Building a binder for a YfiR family protein, one edit at a time

The target is a YfiR family protein from Paraburkholderia, and the sequence used here may be a single domain of it. The family is best known from Pseudomonas, where YfiR is a periplasmic protein that restrains the signalling enzyme YfiN.

Target sequence: MRKTVQALLIAGVFVSALFWRSESHAQVDEAALKAAFIFNFTVFVTWPPGALADGHVVVCAGAGGSLTPALQKLSGRAANGMTWVVRVIAPAPGEGGANTCNVVVVSGADAAARALRSLAAARQPVLVIGTDEEAAQAAPGILLFRDGDHVRFDIDNSQLVRRNLVASSRLLSLARSIQ

The site is built mostly from helices. One long stretch runs from H25 to F44, and A70, K73 and L74 come from a second helix, with R170 to L174 from a third. R77, A79 and F153 sit in strands, and D149 in a loop. The surface is largely greasy, with F37, F39, F41, F44, L171 and L174 among its residues, but charges dot it: D29 and D149 are negative, while K73, R77 and R170 are positive.

The binder is a 71-residue minibinder that meets this site mainly with its second and third helices.

Starting design: SEFEELKSEFEEFKDSGSPNDRRRQRRLERRFERLLREAREALAEGGSEEAERALFELNEYYFRFKIAVSA

Folding the sequences together gives this model.
Amino acid sequence: MRKTVQALLIAGVFVSALFWRSESHAQVDEAALKAAFIFNFTVFVTWPPGALADGHVVVCAGAGGSLTPALQKLSGRAANGMTWVVRVIAPAPGEGGANTCNVVVVSGADAAARALRSLAAARQPVLVIGTDEEAAQAAPGILLFRDGDHVRFDIDNSQLVRRNLVASSRLLSLARSIQ
Amino acid sequence: SEFEELKSEFEEFKDSGSPNDRRRQRRLERRFERLLREAREALAEGGSEEAERALFELNEYYFRFKIAVSA
């Protein structure tokens, strides 16, 4: 009787853990990878002089964005003389009000997508990064997507140039496609 | 640790002045991809801040490696 009760409790825990683990682990893995790619993009893209106040690269992401937790873990991280500052943008009043963005990260289902696009439209230079295939509708400068076990990206280099951004030639060579 | 060995080998590769050593490039690429896969699997099995940091650092070095060999 005690062994039967223990087996049911153990089985229940295992089933819950397996279900929770399967979905949670897949999403965390992809989000961590995409956040790392975005960090690398900021290292290999050059902003014009004066665009990065105090050596800070301000990365703006939506409050409900799927990558936002992973991006927030990178806030304060330094590389190549820049320090990341991550700002979370609400979808409603104050849609990007006084916030300055050097990078805008948008997903297709992001409730803050309108506010993020408004911030990008009002400011140049700004790097617009789409984080899924649905974000292609926002015409991002760099579009991330998953291809099997890999994360890949496309670059709209004409947009980067129009925004006074310079992607390194080596970064361009890694893109799946370039416009 | 295997990651520390890989970082060392990458730095040696950069310092060798022989960016066209395709055998060494392929070996480094395979090691990076294997460690990235293992880190992803570790995160999926019982994710932790250590596993997330390892995945980030591996991916950062892999990106630098791809940049270095893309000439």
């Amino acid at each position: 009787m005690r062994k039967t009760v223990q087996a049911l409790l153990i089985a229940g825990v295992f089933v819950s853990a397996l279900f929770w683990r399967s979905e949670s682990h897949a999403q965390v893995d992809e989000a961590a990878l995409k956040a790392a790619f975005i960090f690398n993009f900021t290292v290999f893209v050059t902003w014009p002089p004066g665009a990065l106040a105090d050596g800070h690269v301000v990365v703006c992401a939506g409050a409900g964005g799927s990558l936002t937790p992973a991006l927030q873990k990178l806030s304060g991280r330094a590389a190549n003389g820049m320090t990341w500052v991550v700002r979370v943008i609400a979808p409603a009043p104050g849609e990007g009000g006084a916030n300055t963005c050097n990078v805008v990260v948008v997903s297709g289902a992001d409730a803050a997508a309108r506010a993020l696009r408004s911030l990008a439209a009002a400011r140049q230079p700004v790097l617009v990064i789409g984080t899924d295939e649905e974000a292609a509708q926002a015409a991002p400068g760099i579009l991330l997507f998953r291809d099997g076990d890999h994360v890949r990206f496309d670059i709209d280099n004409s947009q980067l140039v129009r925004r006074n951004l310079v992607a390194s030639s080596r970064l361009l060579s890694l893109a799946r496609s370039i416009q | 640790s295997e990651f520390e060995e890989l970082k060392s080998e990458f730095e040696e590769f950069k310092d060798s002045g022989s960016p066209n050593d395709r055998r060494r490039q392929r070996r480094l690429e395979r090691r990076f991809e294997r460690l990235l896969r293992e880190a992803r699997e570790a995160l999926a099995e019982g994710g932790s801040e250590e596993a997330e940091r390892a995945l980030f650092e591996l991916n950062e070095y892999y990106f630098r490696f791809k940049i270095a060999v893309s000439a």

Every structure here is computed, and every effect is judged by how a prediction model rates the modelled interface; nothing has been measured. Each variant changes the best design so far, and its edits are kept only if it takes over that place.

What happens when R40E, F56V and E60Q go in together? In the starting design, binder R40 lies against target D29, F56 nestles among A36, F39, L74 and R77, and E60 forms a salt bridge with R77. Predicted binding is reduced, and the starting design stays. The model settles on no clear binding pose, so there are no new contacts to read. One likely factor is charge, since E40 would put a negative side chain near negative D29, but the three edits can't be separated.

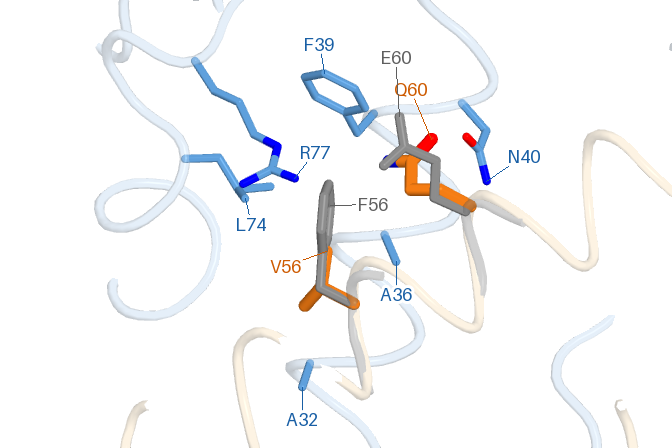
The F56V and E60Q edits laid onto the earlier design's pose, with the old side chains in gray, the new ones in orange and target residues A32, A36, F39, N40, L74 and R77 in blue. These views use one predicted model apiece and draw its polar contacts as dashes; the text follows the consensus of the predictions, so the two can differ.

Can a smaller greasy residue do the job of F63? This phenylalanine, on the third helix, is surrounded by target F37, N40, F41, F44, L171 and L174, and the edit is F63L. The variant is predicted to weaken binding and is dropped. Its pose is uncertain, but leucine is smaller and lacks the aromatic ring, so it probably fills this pocket less well.

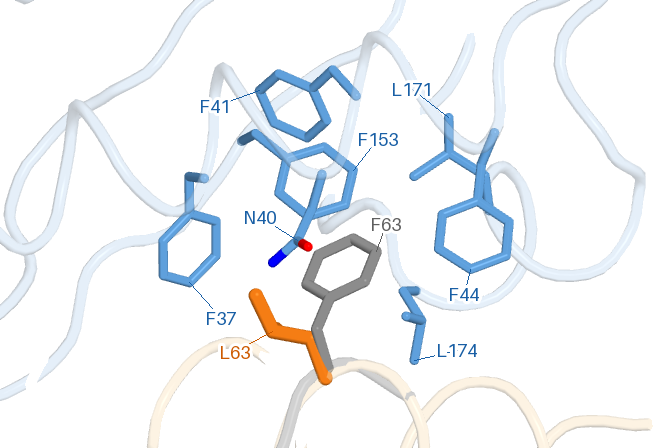
F63L laid onto the earlier design's pose, with target residues F37, N40, F41, F44, F153, L171 and L174.

What if three positions gain bulk at once, through A44Q, N59L and K66W? The backbone of A44 hydrogen-bonds to target H25, N59 sits against L33, and K66 rests on L174. Predicted affinity is lower, and the best design so far is unchanged. Again no pose is settled, so the contacts don't explain the loss or show which edit matters.

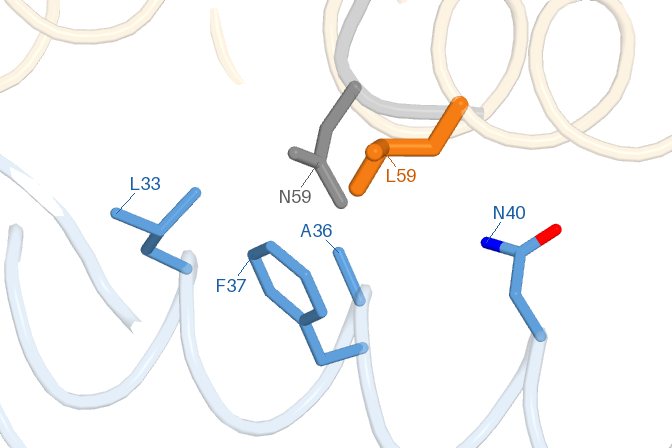
N59L, with target residues L33, A36, F37 and N40.

Is E60 worth more as a charge or as a ring? The edit is E60Y, which gives up the glutamate's salt bridge with target R77. This variant is predicted to strengthen binding and becomes the best design so far. The pose shifts: Y60 now lies against F39, and binder E57 takes up a salt bridge with R77, while E52 loses its contact with V28. An aromatic side chain probably suits F39, and the charge on R77 is still answered.

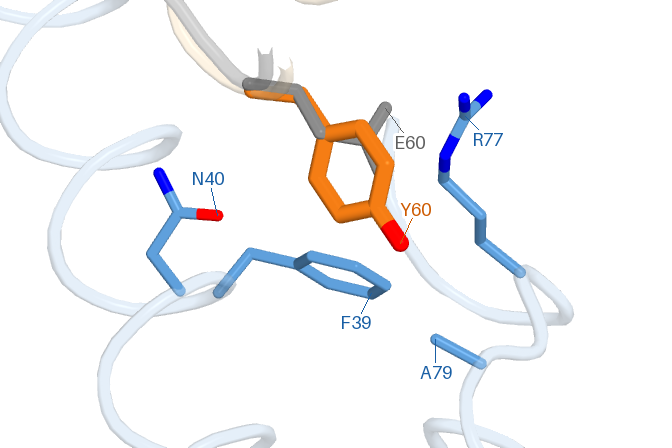
E60Y, with target residues F39, N40, R77 and A79.

Could more grease help across the interface? A44L, E52M and A68I are made together. A44 and A68 each offer a backbone hydrogen bond, to target H25 and R170 respectively, while E52 touches A32 and forms a salt bridge with K73. Predicted binding is greatly reduced, and the edits are discarded. No dependable pose emerges. Methionine has no charge with which to pair with K73, a plausible part of the loss, though the edits aren't separated.

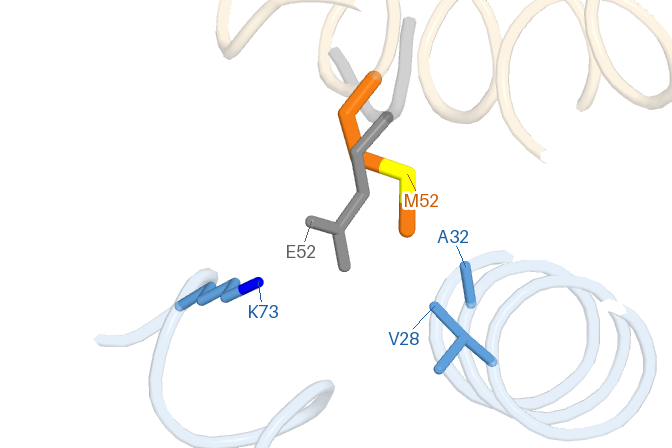
E52M laid onto the earlier design's pose, with target residues V28, A32 and K73.

Does the charge at position 45 matter? E45, on the second helix, makes only a slight contact with target H25, and E45K reverses its charge. Predicted affinity is essentially unchanged, so the edit isn't carried forward. K45 has no steady contact with the target, which fits a position at the margin of the interface.

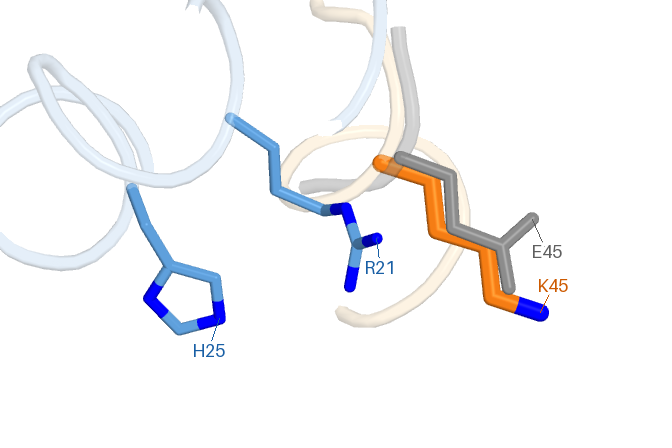
E45K, with target residues R21 and H25.

What does A68L do near the end of the third helix, where the backbone of A68 hydrogen-bonds to target R170? Predicted binding stays about level, and the best design so far remains in place. L68 only grazes R170, and the backbone hydrogen bond from neighboring I67 to R170 disappears too. The contacts alone don't explain why these losses cost so little.

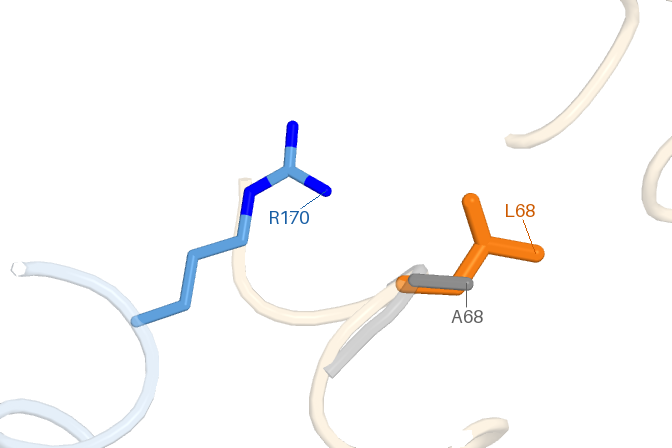
A68L, with the old binder laid onto the new pose and target residue R170.

Is a long positive side chain the best choice beside F44? R64 rests on that target phenylalanine, and R64Q replaces it with a shorter, neutral, polar residue. The variant is predicted to strengthen binding by a large margin, and it becomes the best design so far. Q64 keeps the contact with F44 and adds a hydrogen bond to N40. Y60 also reaches N40, through contact and a backbone hydrogen bond, and E52 regains V28. R40 loses a hydrogen bond to the backbone of D149, and N59 loses contact with A36 and F37. A neutral polar side chain is probably a good partner for N40.

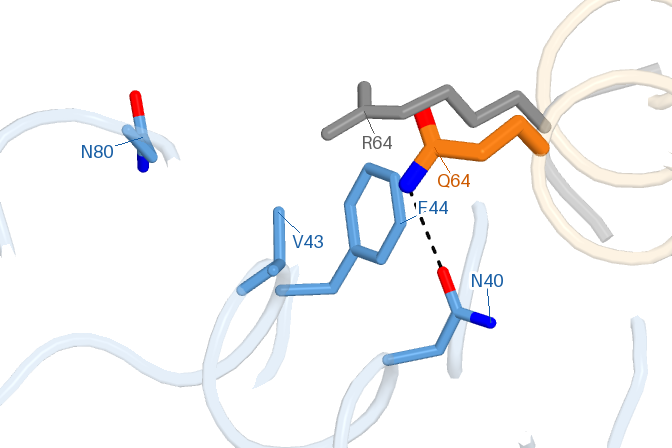
R64Q, with target residues N40, V43, F44 and N80.

How much does the size of I67 count? It touches target F44, R170, L171 and L174, and I67V trims it slightly. Predicted binding is unchanged, and the edit is left out. V67 keeps every one of those contacts except L171, so the slightly smaller greasy side chain appears to be enough.

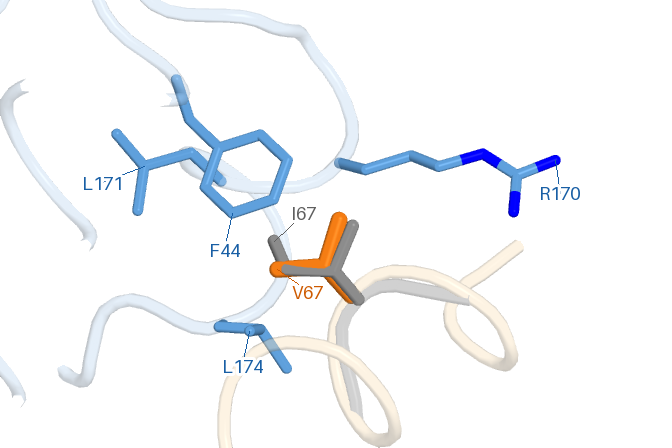
I67V, with target residues F44, R170, L171 and L174.

What about E45S, F63L and K66Q in one variant? E45 has no steady contact, F63 is buried among F37, N40, F41, F44, F153, L171 and L174, and K66 rests on L174. Predicted affinity is lower, and the best design so far holds. This time the pose can be read: L63 keeps only F37 and N40, Q66 still meets L174, and S45 just reaches R21. L43 gains H25 and the S70 side chain hydrogen-bonds to the backbone of R170, while I67 loses L171. The contacts lost at 63 are a likely cause, in keeping with F63L on its own, though the other edits may contribute.

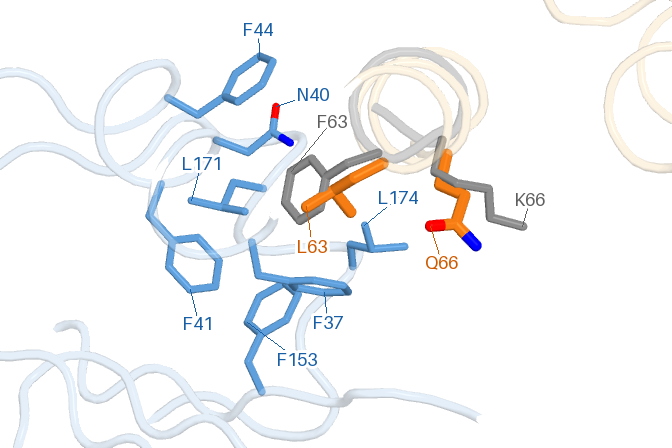
F63L and K66Q, with target residues F37, N40, F41, F44, F153, L171 and L174.

Can E52 be cut back to alanine? It touches V28 and forms a salt bridge with K73, and E52A is the only edit. Predicted binding is greatly reduced, and the variant is rejected. The model finds no firm pose, but alanine can't offer the negative charge that K73 meets in E52.

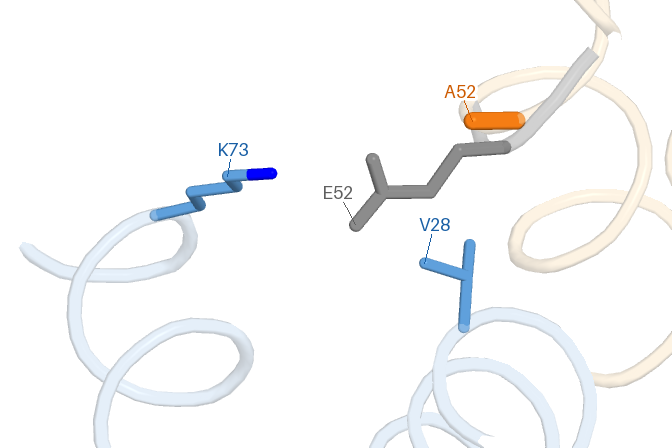
E52A laid onto the earlier design's pose, with target residues V28 and K73.

Would a negative charge work at position 56, close to target R77? F56 also lies against A35, A36, F39 and L74, and the edit is F56D. The variant is predicted to weaken binding severely, so F56 stays. No reliable pose appears. A small charged side chain is probably a poor match for a mostly greasy pocket, even with an arginine nearby.

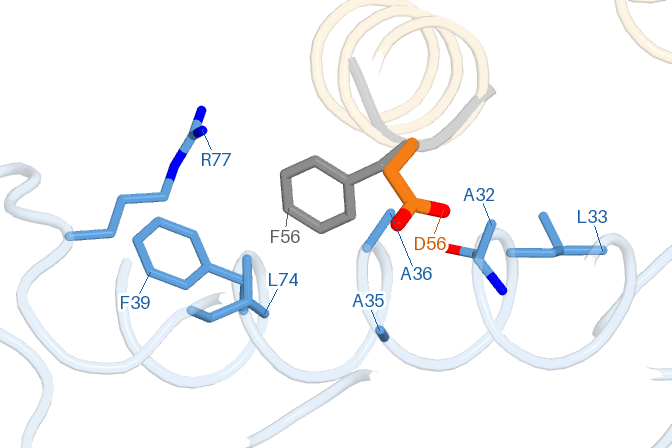
F56D laid onto the earlier design's pose, with target residues A32, L33, A35, A36, F39, L74 and R77.

How does the third helix take N59V, F63I and Q64W together? N59 touches L33, F63 fills its pocket of aromatic and leucine residues, and Q64 hydrogen-bonds to N40 while resting on F44. Predicted affinity is far lower, and none of the three is kept. Without a settled pose the blame can't be divided, though isoleucine, like leucine, lacks the ring of F63.

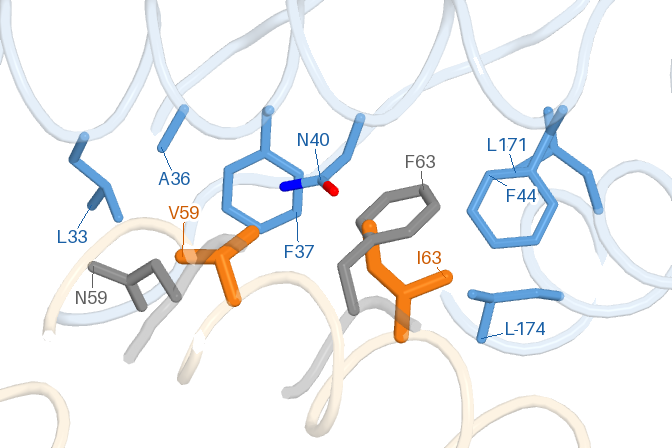
F63I and N59V, with target residues L33, A36, F37, N40, F44, L171 and L174.

And G47H, F56V and Q64Y? G47 sits in a loop with a faint contact to H25, while F56 and Q64 hold the places already described. Predicted binding drops sharply, and the best design so far stands. The pose is again unresolved. Valine is smaller than phenylalanine and has no ring, so it may underfill the pocket at 56, but the other two edits could share the cost.

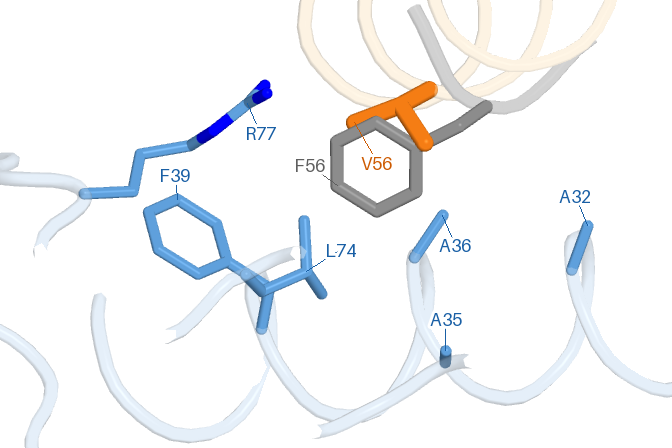
F56V, with target residues A32, A35, A36, F39, L74 and R77.

What if A44R, N59A and I67V are combined? A44 now has only a slight contact with H25, N59 touches L33, and I67 meets F44, R170, L171 and L174. Predicted binding is improved, and all three edits enter the best design so far. R44 lies against A26 and D29 and forms a salt bridge with D29. R40 gains contact with L33, along with a salt bridge to D149 and a hydrogen bond to its backbone. A59 makes only light contacts, V67 keeps F44 and R170, and S70 loses its hydrogen bond to S173. The new positive charge facing D29 is a likely contributor. I67V made no difference alone, but A44R and N59A aren't separated.

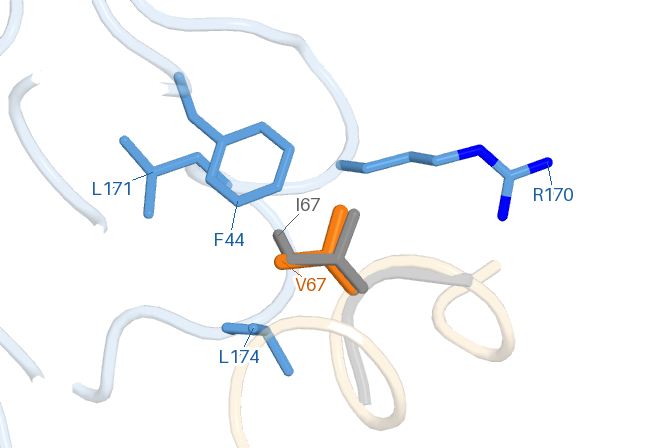
I67V, with target residues F44, R170, L171 and L174.

Does E29R, on the second helix, change anything? E29 has no steady contact with the target. Predicted affinity holds level, and the edit isn't adopted. R29 finds no steady partner either, which fits the flat result, although R40 loses its contact with D29.

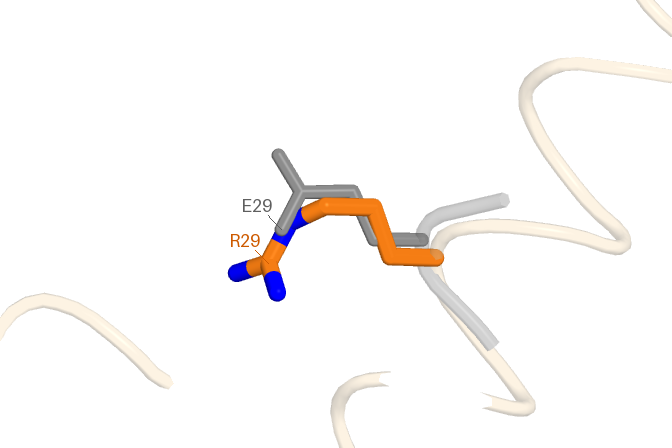
E29R, with no target residue close enough to be drawn.

Is the bulk of L43 needed where it touches V28 and D29? L43A removes most of it. Predicted binding is unchanged, and L43 is retained. A43 still meets D29 but not V28, and R40 loses D29, while the backbone of R44 gains a hydrogen bond to H25. That gain may offset the losses.

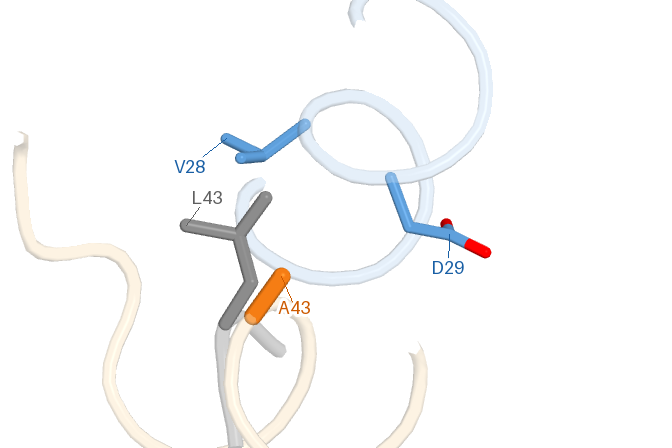
L43A, with target residues V28 and D29.

The overall best is therefore the variant that brought in A44R, N59A and I67V, on top of E60Y and R64Q. Its predicted binding is far stronger than that of the starting design, and its modelled interface is confident.

Final design: SEFEELKSEFEEFKDSGSPNDRRRQRRLERRFERLLREAREALREGGSEEAERALFELAYYYFQFKVAVSA

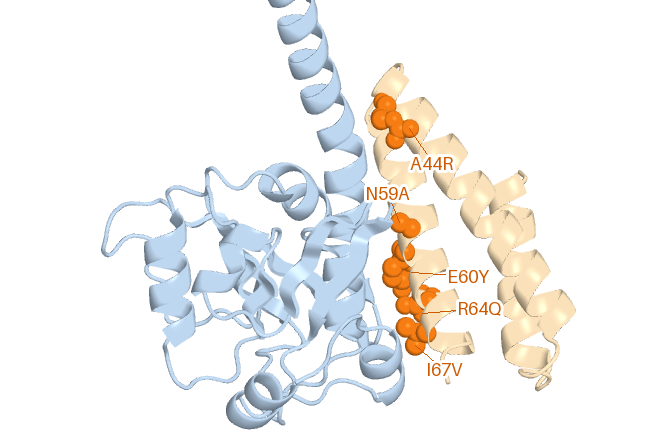
The whole final complex, with the target in pale blue, the binder in pale orange and the side chains that differ from the start as orange spheres.

What does this target want from a binder? The predictions favor large aromatic side chains on the third helix. F63 fills the pocket around F37, F41, F44, F153, L171 and L174, and F63L alone weakens predicted binding. F56 serves the patch around A36, F39 and L74. Aspartate there is strongly disfavored, and valine appears only in weaker combinations. At position 60, tyrosine is favored over glutamate, with E57 left to pair with R77.

Charge should be placed with care. A negative side chain at 52, facing K73, looks essential, since alanine alone costs a great deal. Positive side chains at 40 and 44 suit D29 and D149, though the case for R44 rests on a combined variant. At 64, neutral, polar glutamine beside N40 and F44 is clearly favored over arginine, while tryptophan and tyrosine were tried only in combinations that did poorly.

Other positions are more forgiving. Predicted binding holds steady with valine at 67, leucine at 68, alanine at 43, lysine at 45 or arginine at 29. Position 59 is less certain: alanine came with a gain, and leucine and valine with losses, but never alone. The predictions advise against shrinking F63, putting a charge at 56 or removing the one at 52.